# Side-chain replacements in a minibinder against Plasmodium bis(5'-nucleosyl)-tetraphosphatase

The site on the asymmetrical bis(5'-nucleosyl)-tetraphosphatase of Plasmodium poses a problem of mixed chemistry. Acidic side chains, lysines and nonpolar groups share one surface, so a binder must compensate for the water it strips from charges while fitting against aromatic and aliphatic neighbors.

Target sequence: MKINIIKAFGILLCRLKKYNPVTTGDINKFEFLFLKASYADKHWTPPKGLHENNESGLETAVRETLEETGINKDKYKLLNYQKTLKYNVKDKPKETTYYLAMLLNNEENVILSDEHTDYKWIGSHESDTYNLPESLADLLKEAEEFLNKEQL

Starting 70-residue binder: MIDKRALFESRLEEAREYSPDPAAVEILASFVESLIEREKFSDRAVRRVVKFSRDLVNGNADPLYNQLPF

Here is the predicted structure of the unmutated complex.
Amino acid sequence: MKINIIKAFGILLCRLKKYNPVTTGDINKFEFLFLKASYADKHWTPPKGLHENNESGLETAVRETLEETGINKDKYKLLNYQKTLKYNVKDKPKETTYYLAMLLNNEENVILSDEHTDYKWIGSHESDTYNLPESLADLLKEAEEFLNKEQL
Amino acid sequence: MIDKRALFESRLEEAREYSPDPAAVEILASFVESLIEREKFSDRAVRRVVKFSRDLVNGNADPLYNQLPF
């Protein structure tokens, strides 16, 4: 019997919220794109998918983002940050690598594939509202730390 | 192909009959039910149902589990 680690790759796609100097300051200035699965527990994750023949992980992430959201790679800028989350799904090991990117146009349309029923731009402070698992909630905080160091 | 609902149901039944992984079959059923309820019968959806069913019949649930949230 072979034991295979399932490897998925996705884009953690970020955008800036509109600035409001009176009420928000800079604390919650980033939002990240999450999609709601149409099946099972209907969890929220960034766009992601399976590695295909002869693709790098980044090529997979870019392709799956286009397929699941309609957002082409020319609509965002990849940043120098990535993180691999490791977890089990029904006792099978899975790894998902997310590559951080910044959306070039905050009003970019999202066109979902049939695997998802909704999308949301989620701030790190909203992780509990959307029942994000701890690993994804931590990812959002770490991505914000990276973004703040880059003074984006 | 006139009746993609019947196709989905047939593929799910095949997976129920031959798959060694009933938990994976339940997930496929959830996906198929959602597609039918929303009337989503795109070519992509059809290819996904057919592929996942075939994978389960062949004893390979890993692709289906990769599509789970998280």

All structures and effects on binding were computed, and none has been tested by experiment. Each variant was made from, and compared with, the parent, meaning the best design up to that point. Residues belong to the binder unless assigned to the target.

## 1. Positions 52 and 69

Changing phenylalanine 52 to arginine and proline 69 to glycine was predicted to be advantageous. In helix 3, Phe52 had lacked a stable partner, whereas arginine formed a hydrogen bond to target Tyr39 and a salt bridge with target Glu115. In the tail, Pro69 had rested against target His43, which glycine only grazed. Nearby, Asn66, Gln67 and Leu68 gained contacts, although Arg44 lost its bridge to target Glu115. Either the new charge or a more flexible tail could have helped, and both replacements were carried forward.

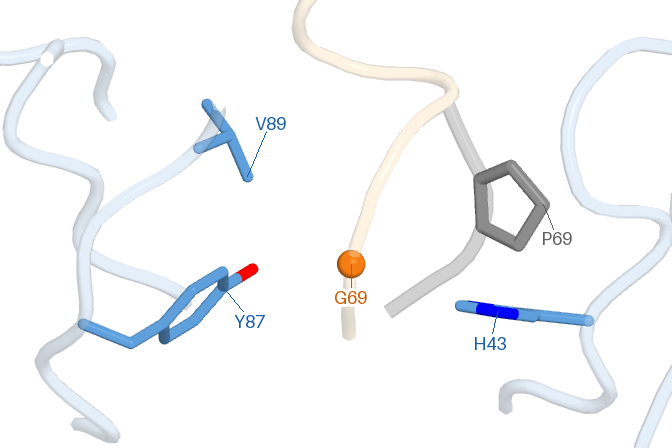
Proline 69 to glycine near target His43, Tyr87 and Val89, with the old binder laid onto the new pose (old side chain gray, new orange, target residues blue). Dashes in these pictures mark polar contacts in a single prediction; the discussion ignores those that don't recur across predictions.

## 2. Positions 31 and 68

The variant combining phenylalanine 31 to arginine with leucine 68 to aspartate ranked far lower. Phe31 in helix 2 had lain against target Tyr39 and Glu115, and Leu68 in the tail against target Val89 and Lys90. The variant could not be placed reliably. Introducing charge at two nonpolar contacts was plausibly costly.

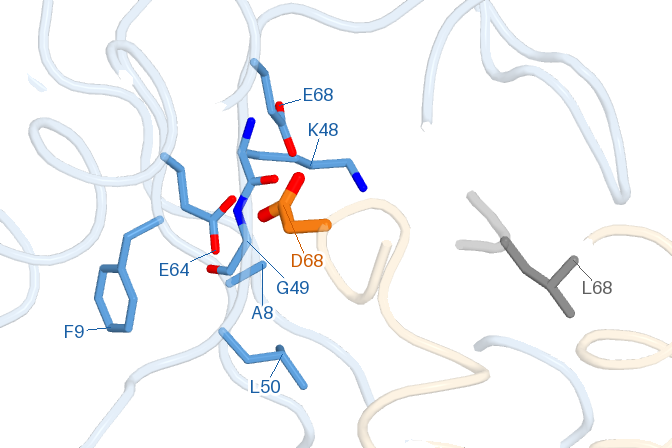
Leucine 68 to aspartate, overlaid on the parent's pose, with target Lys48, Leu50, Glu64 and Glu68.

## 3. Positions 38 and 48

Together, arginine 38 to histidine and arginine 48 to lysine underperformed in silico. From helix 2, Arg38 had hydrogen-bonded to target Ser38 and the backbone of target Asp114; the shorter histidine made no lasting contact. In helix 3, Arg48 had bridged target Glu67 and Glu115, but lysine kept only the latter. Arg44 also lost its bridge to target Glu67, so the penalty may have had several sources.

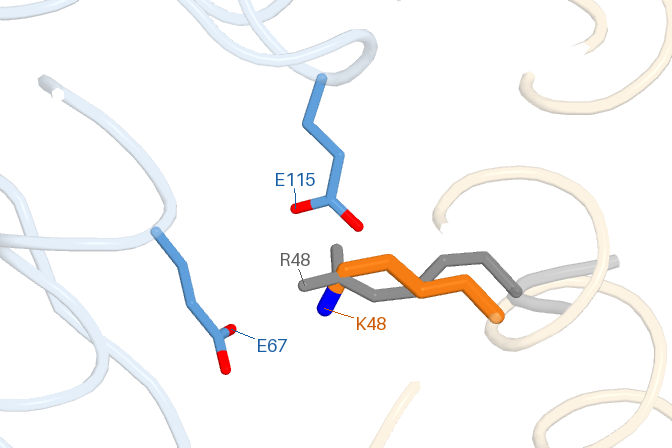
Arginine 48 to lysine beside target Glu67 and Glu115.

## 4. Position 65

The calculation disfavored tyrosine 65 to glutamate. The ring, in helix 4, had packed against target Lys90 and Lys92. Glutamate instead met target Leu50 in a shifted pose, and Arg52 lost both its polar links. Those lysines apparently offered a packing surface that opposite charge alone could not exploit.

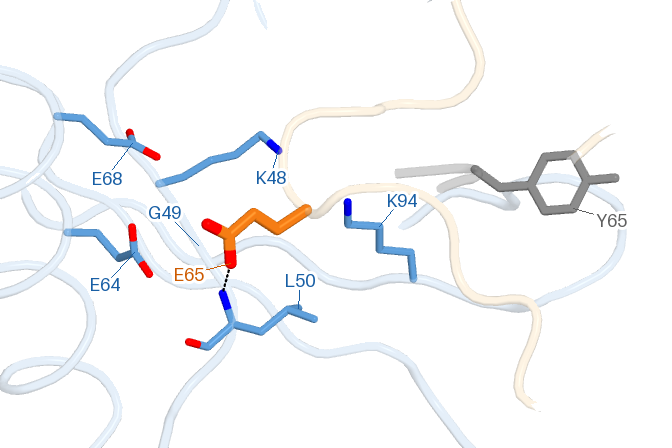
Tyrosine 65 to glutamate near target Lys48, Leu50 and Lys94, with the old binder laid onto the new pose.

## 5. Position 66

Asparagine 66 to aspartate was predicted to be tolerated, with no clear gain, and was not retained. This helix 4 residue kept its backbone hydrogen bonds to target Lys48 and Lys94 and added salt bridges to both. The cost of desolvating charges, or the contacts lost by Leu68 and Phe70, may have offset that addition.

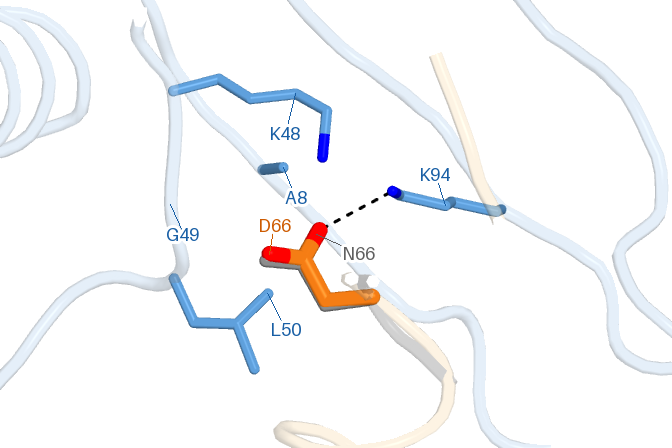
Asparagine 66 to aspartate with target Lys48, Leu50 and Lys94.

## 6. Positions 31 and 69

Pairing phenylalanine 31 to isoleucine with glycine 69 to alanine was far inferior by the score. No dependable pose emerged. Isoleucine removed the ring that had met target Tyr39, while alanine added a methyl group where the tail skimmed target His43, Tyr87 and Val89. Either could have spoiled the fit.

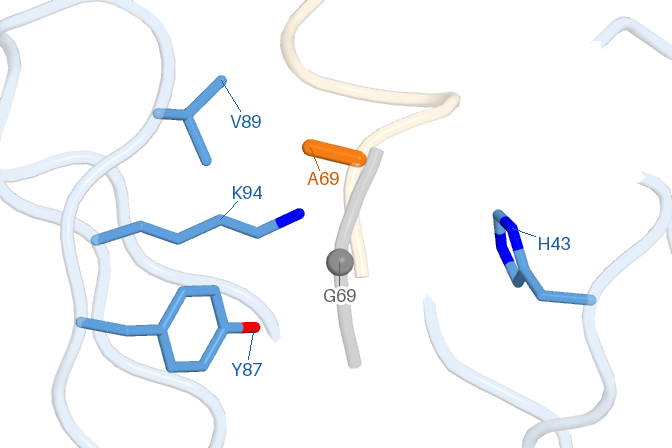
Glycine 69 to alanine among target His43, Tyr87, Val89 and Lys94.

## 7. Positions 65 and 68

With tyrosine 65 to valine and leucine 68 to valine, the design ranked lower. Val65 touched target Val89 in place of target Lys90 and Lys92. Val68 gave up leucine's packing and its backbone hydrogen bond to target Lys94, merely brushing target Ala40. The short, branched side chains probably covered this surface less well.

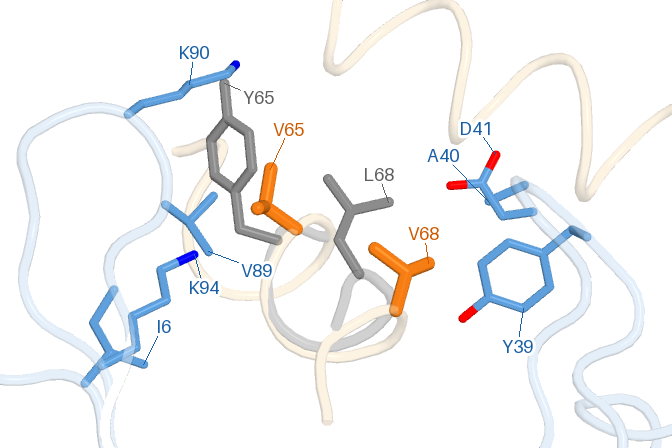
Tyrosine 65 to valine and leucine 68 to valine with target Ala40, Val89, Lys90 and Lys94.

## 8. Position 42

Serine 42 to arginine was predicted to be severely damaging. Ser42, in the loop between helices 2 and 3, had hydrogen-bonded to target Asp114. Despite its complementary charge, arginine left the binding mode uncertain, suggesting that this position needed a small donor.

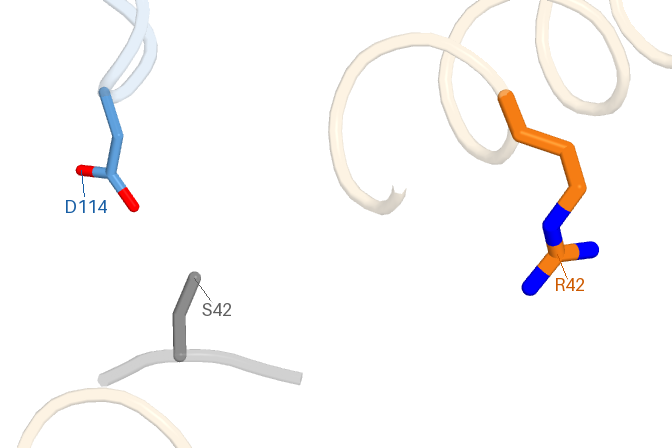
Serine 42 to arginine, overlaid on the parent's pose, beside target Asp114.

## 9. Position 38

Replacement of arginine 38 to alanine was strongly disfavored by the calculation, and no trustworthy complex resulted. A methyl group could not reproduce arginine's hydrogen bonds to target Ser38 and Asp114, and was unlikely to reach target Thr117. This single replacement pointed to Arg38 as an anchor, consistent with variant 3.

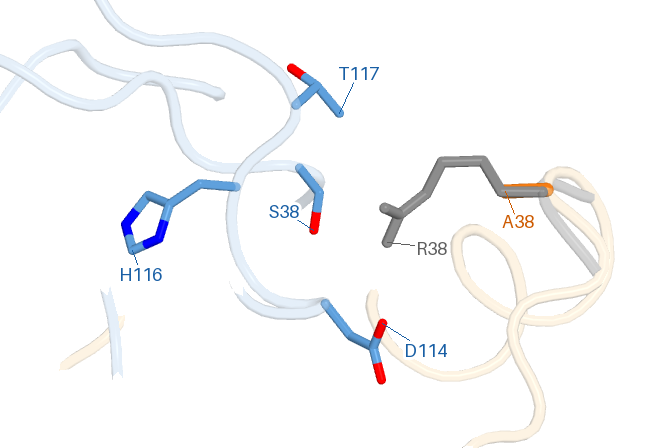
Arginine 38 to alanine with target Ser38, Asp114, His116 and Thr117.

## 10. Positions 44 and 48

The variant carrying arginine 44 to tyrosine and arginine 48 to lysine outperformed the parent in silico and took its place. In helix 3, position 44 exchanged a salt bridge with target Glu67 for packing against target Ser113 and Glu115. Lys48 paired with target Glu67 alone. Dividing packing and charge pairing between two residues may have suited this patch better than two neighboring arginines. Lys48 had also appeared in variant 3, and its own contribution remained unresolved.

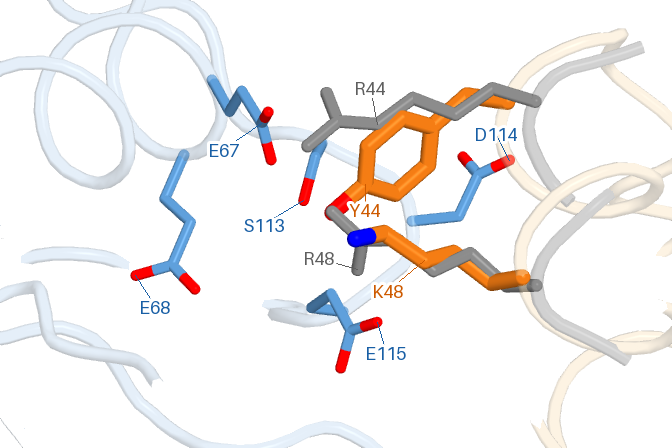
Arginine 44 to tyrosine and arginine 48 to lysine facing target Glu67, Ser113 and Glu115.

## 11. Position 67

Glutamine 67 to alanine ranked higher and was carried forward. Alanine lost a hydrogen bond to target Tyr39 but still lay against that residue. Tyr65 gained contact with target Val89 and a backbone hydrogen bond to target Lys94, and Asn66 gained a hydrogen bond to target Lys48, while some other contacts disappeared. A small, helix-favoring residue may have let helix 4 settle better.

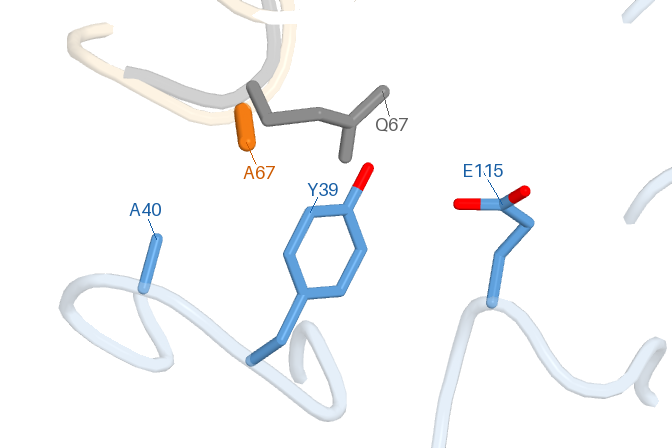
Glutamine 67 to alanine near target Tyr39, Ala40 and Glu115.

## 12. Position 42

Serine 42 to phenylalanine underperformed by a wide margin in silico. The hydroxyl that had engaged target Asp114 was gone, and the binder had no reliable placement. As with arginine, the likely cause was excess bulk combined with loss of a short-range hydrogen bond.

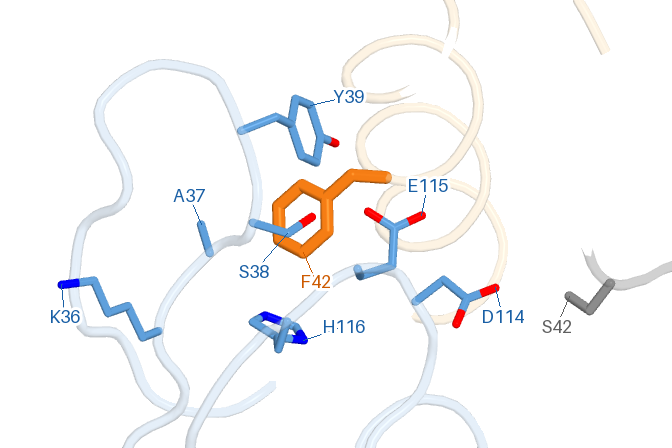
Serine 42 to phenylalanine, overlaid on the parent's pose, with target Ser38, Asp114 and His116.

## 13. Position 66

Repeated on the current parent, asparagine 66 to aspartate ranked about level and was not kept. Salt bridges to target Lys48 and Lys94 formed again, but Tyr44 and Tyr65 lost contacts. In both backgrounds, added ion pairs brought no net predicted benefit.

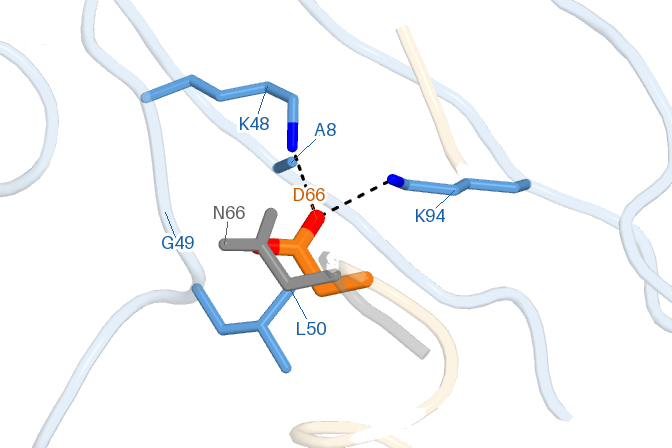
Asparagine 66 to aspartate beside target Lys48, Gly49, Leu50 and Lys94.

## 14. Position 70

The calculation favored phenylalanine 70 to valine, which entered the parent. The terminal residue still nestled against target Leu85, Tyr87, Pro133 and Leu136, but left target Ser135, and one backbone hydrogen bond moved from target Thr96 to target Tyr98. Elsewhere, Asp21 gained a salt bridge with target Lys92, and Phe31 lost contact with target Glu115. The smaller side chain may have seated the terminus more comfortably.

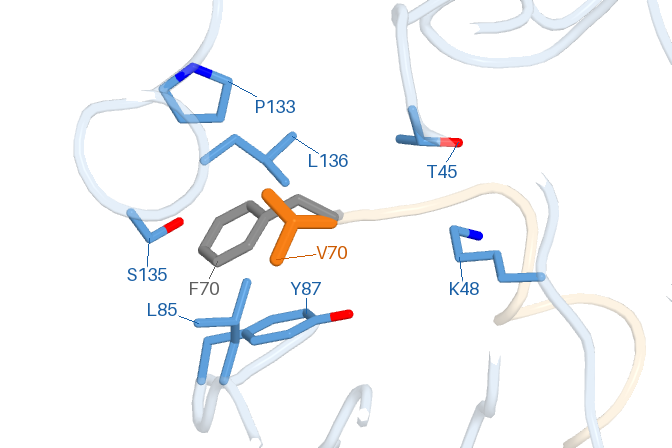
Phenylalanine 70 to valine among target Leu85, Tyr87, Pro133 and Leu136.

## 15. Position 30

Serine 30 to methionine was inferior by the score. This helix 2 position traded a hydrogen bond to the backbone of target Ala40 for packing against target Tyr39 and Ala40. Asn66 also lost a hydrogen bond to the backbone of target Lys48. The added nonpolar contact apparently did not repay these losses.

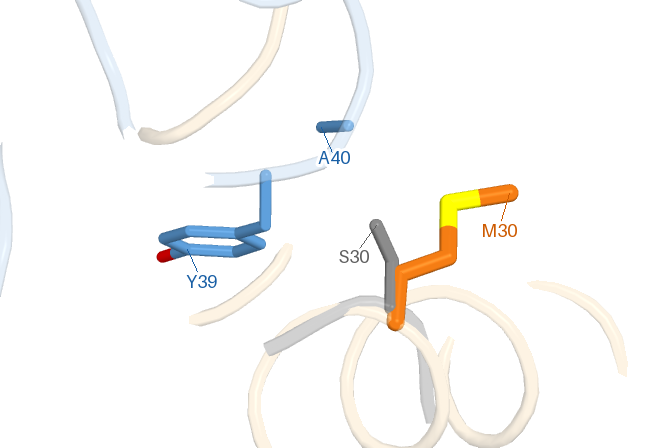
Serine 30 to methionine beside target Tyr39 and Ala40.

## 16. Positions 27 and 31

Combining isoleucine 27 to threonine with phenylalanine 31 to tyrosine was predicted to be highly damaging. Both helix 2 residues still touched target Tyr39, and Tyr31 added a hydrogen bond to target Glu115, so the contacts did not explain the result. Partial burial of two hydroxyl groups was one possible cost.

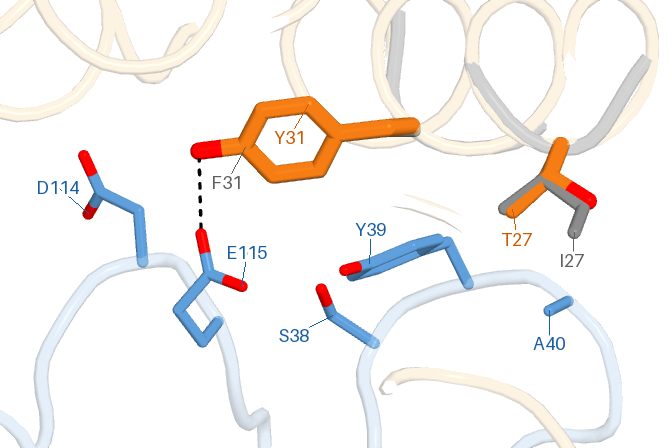
Isoleucine 27 to threonine and phenylalanine 31 to tyrosine near target Tyr39 and Glu115.

## The final design and the target's preferences

Variant 14 was the best overall, ranking far above the start with a confidently predicted interface. It carried Tyr44, Lys48, Arg52, Ala67, Gly69 and Val70.

Final sequence: MIDKRALFESRLEEAREYSPDPAAVEILASFVESLIEREKFSDYAVRKVVKRSRDLVNGNADPLYNALGV

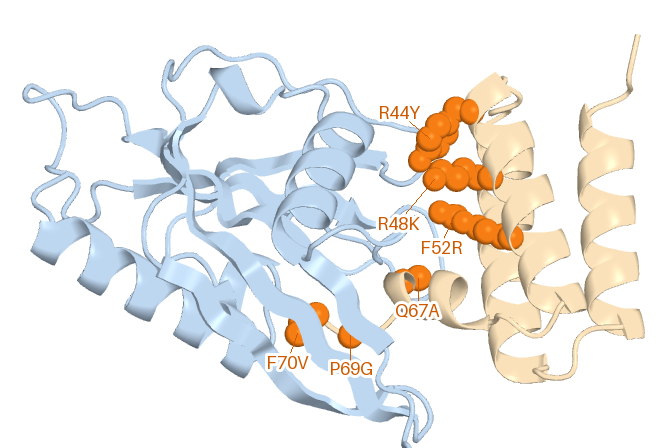
The final complex, with the target pale blue, the binder pale orange and side chains that differ from the start as orange spheres.

The predictions favored two polar anchors at target Asp114: a long arginine at position 38 and a small serine at 42. Around target Glu67 and Glu115, they favored an aromatic residue at 44 with positive charges at 48 and 52, although none was tested alone. Target Tyr39 was best served by nonpolar Ile27, Phe31 and Ala67, with Ser30 bonding to the adjacent target backbone. Toward the binder's C terminus, the preferred arrangement placed Tyr65 and Leu68 against target Val89 and Lys90, asparagine or aspartate at 66, glycine at 69 and a compact hydrophobic residue at 70.

The predictions argued against bulk at 42, shortening at 38, glutamate at 65 and methionine at 30. Replacing Phe31 or Leu68 was also disfavored, though only paired replacements were examined. Extra salt bridges or hydrogen bonds did not by themselves ensure better predicted binding.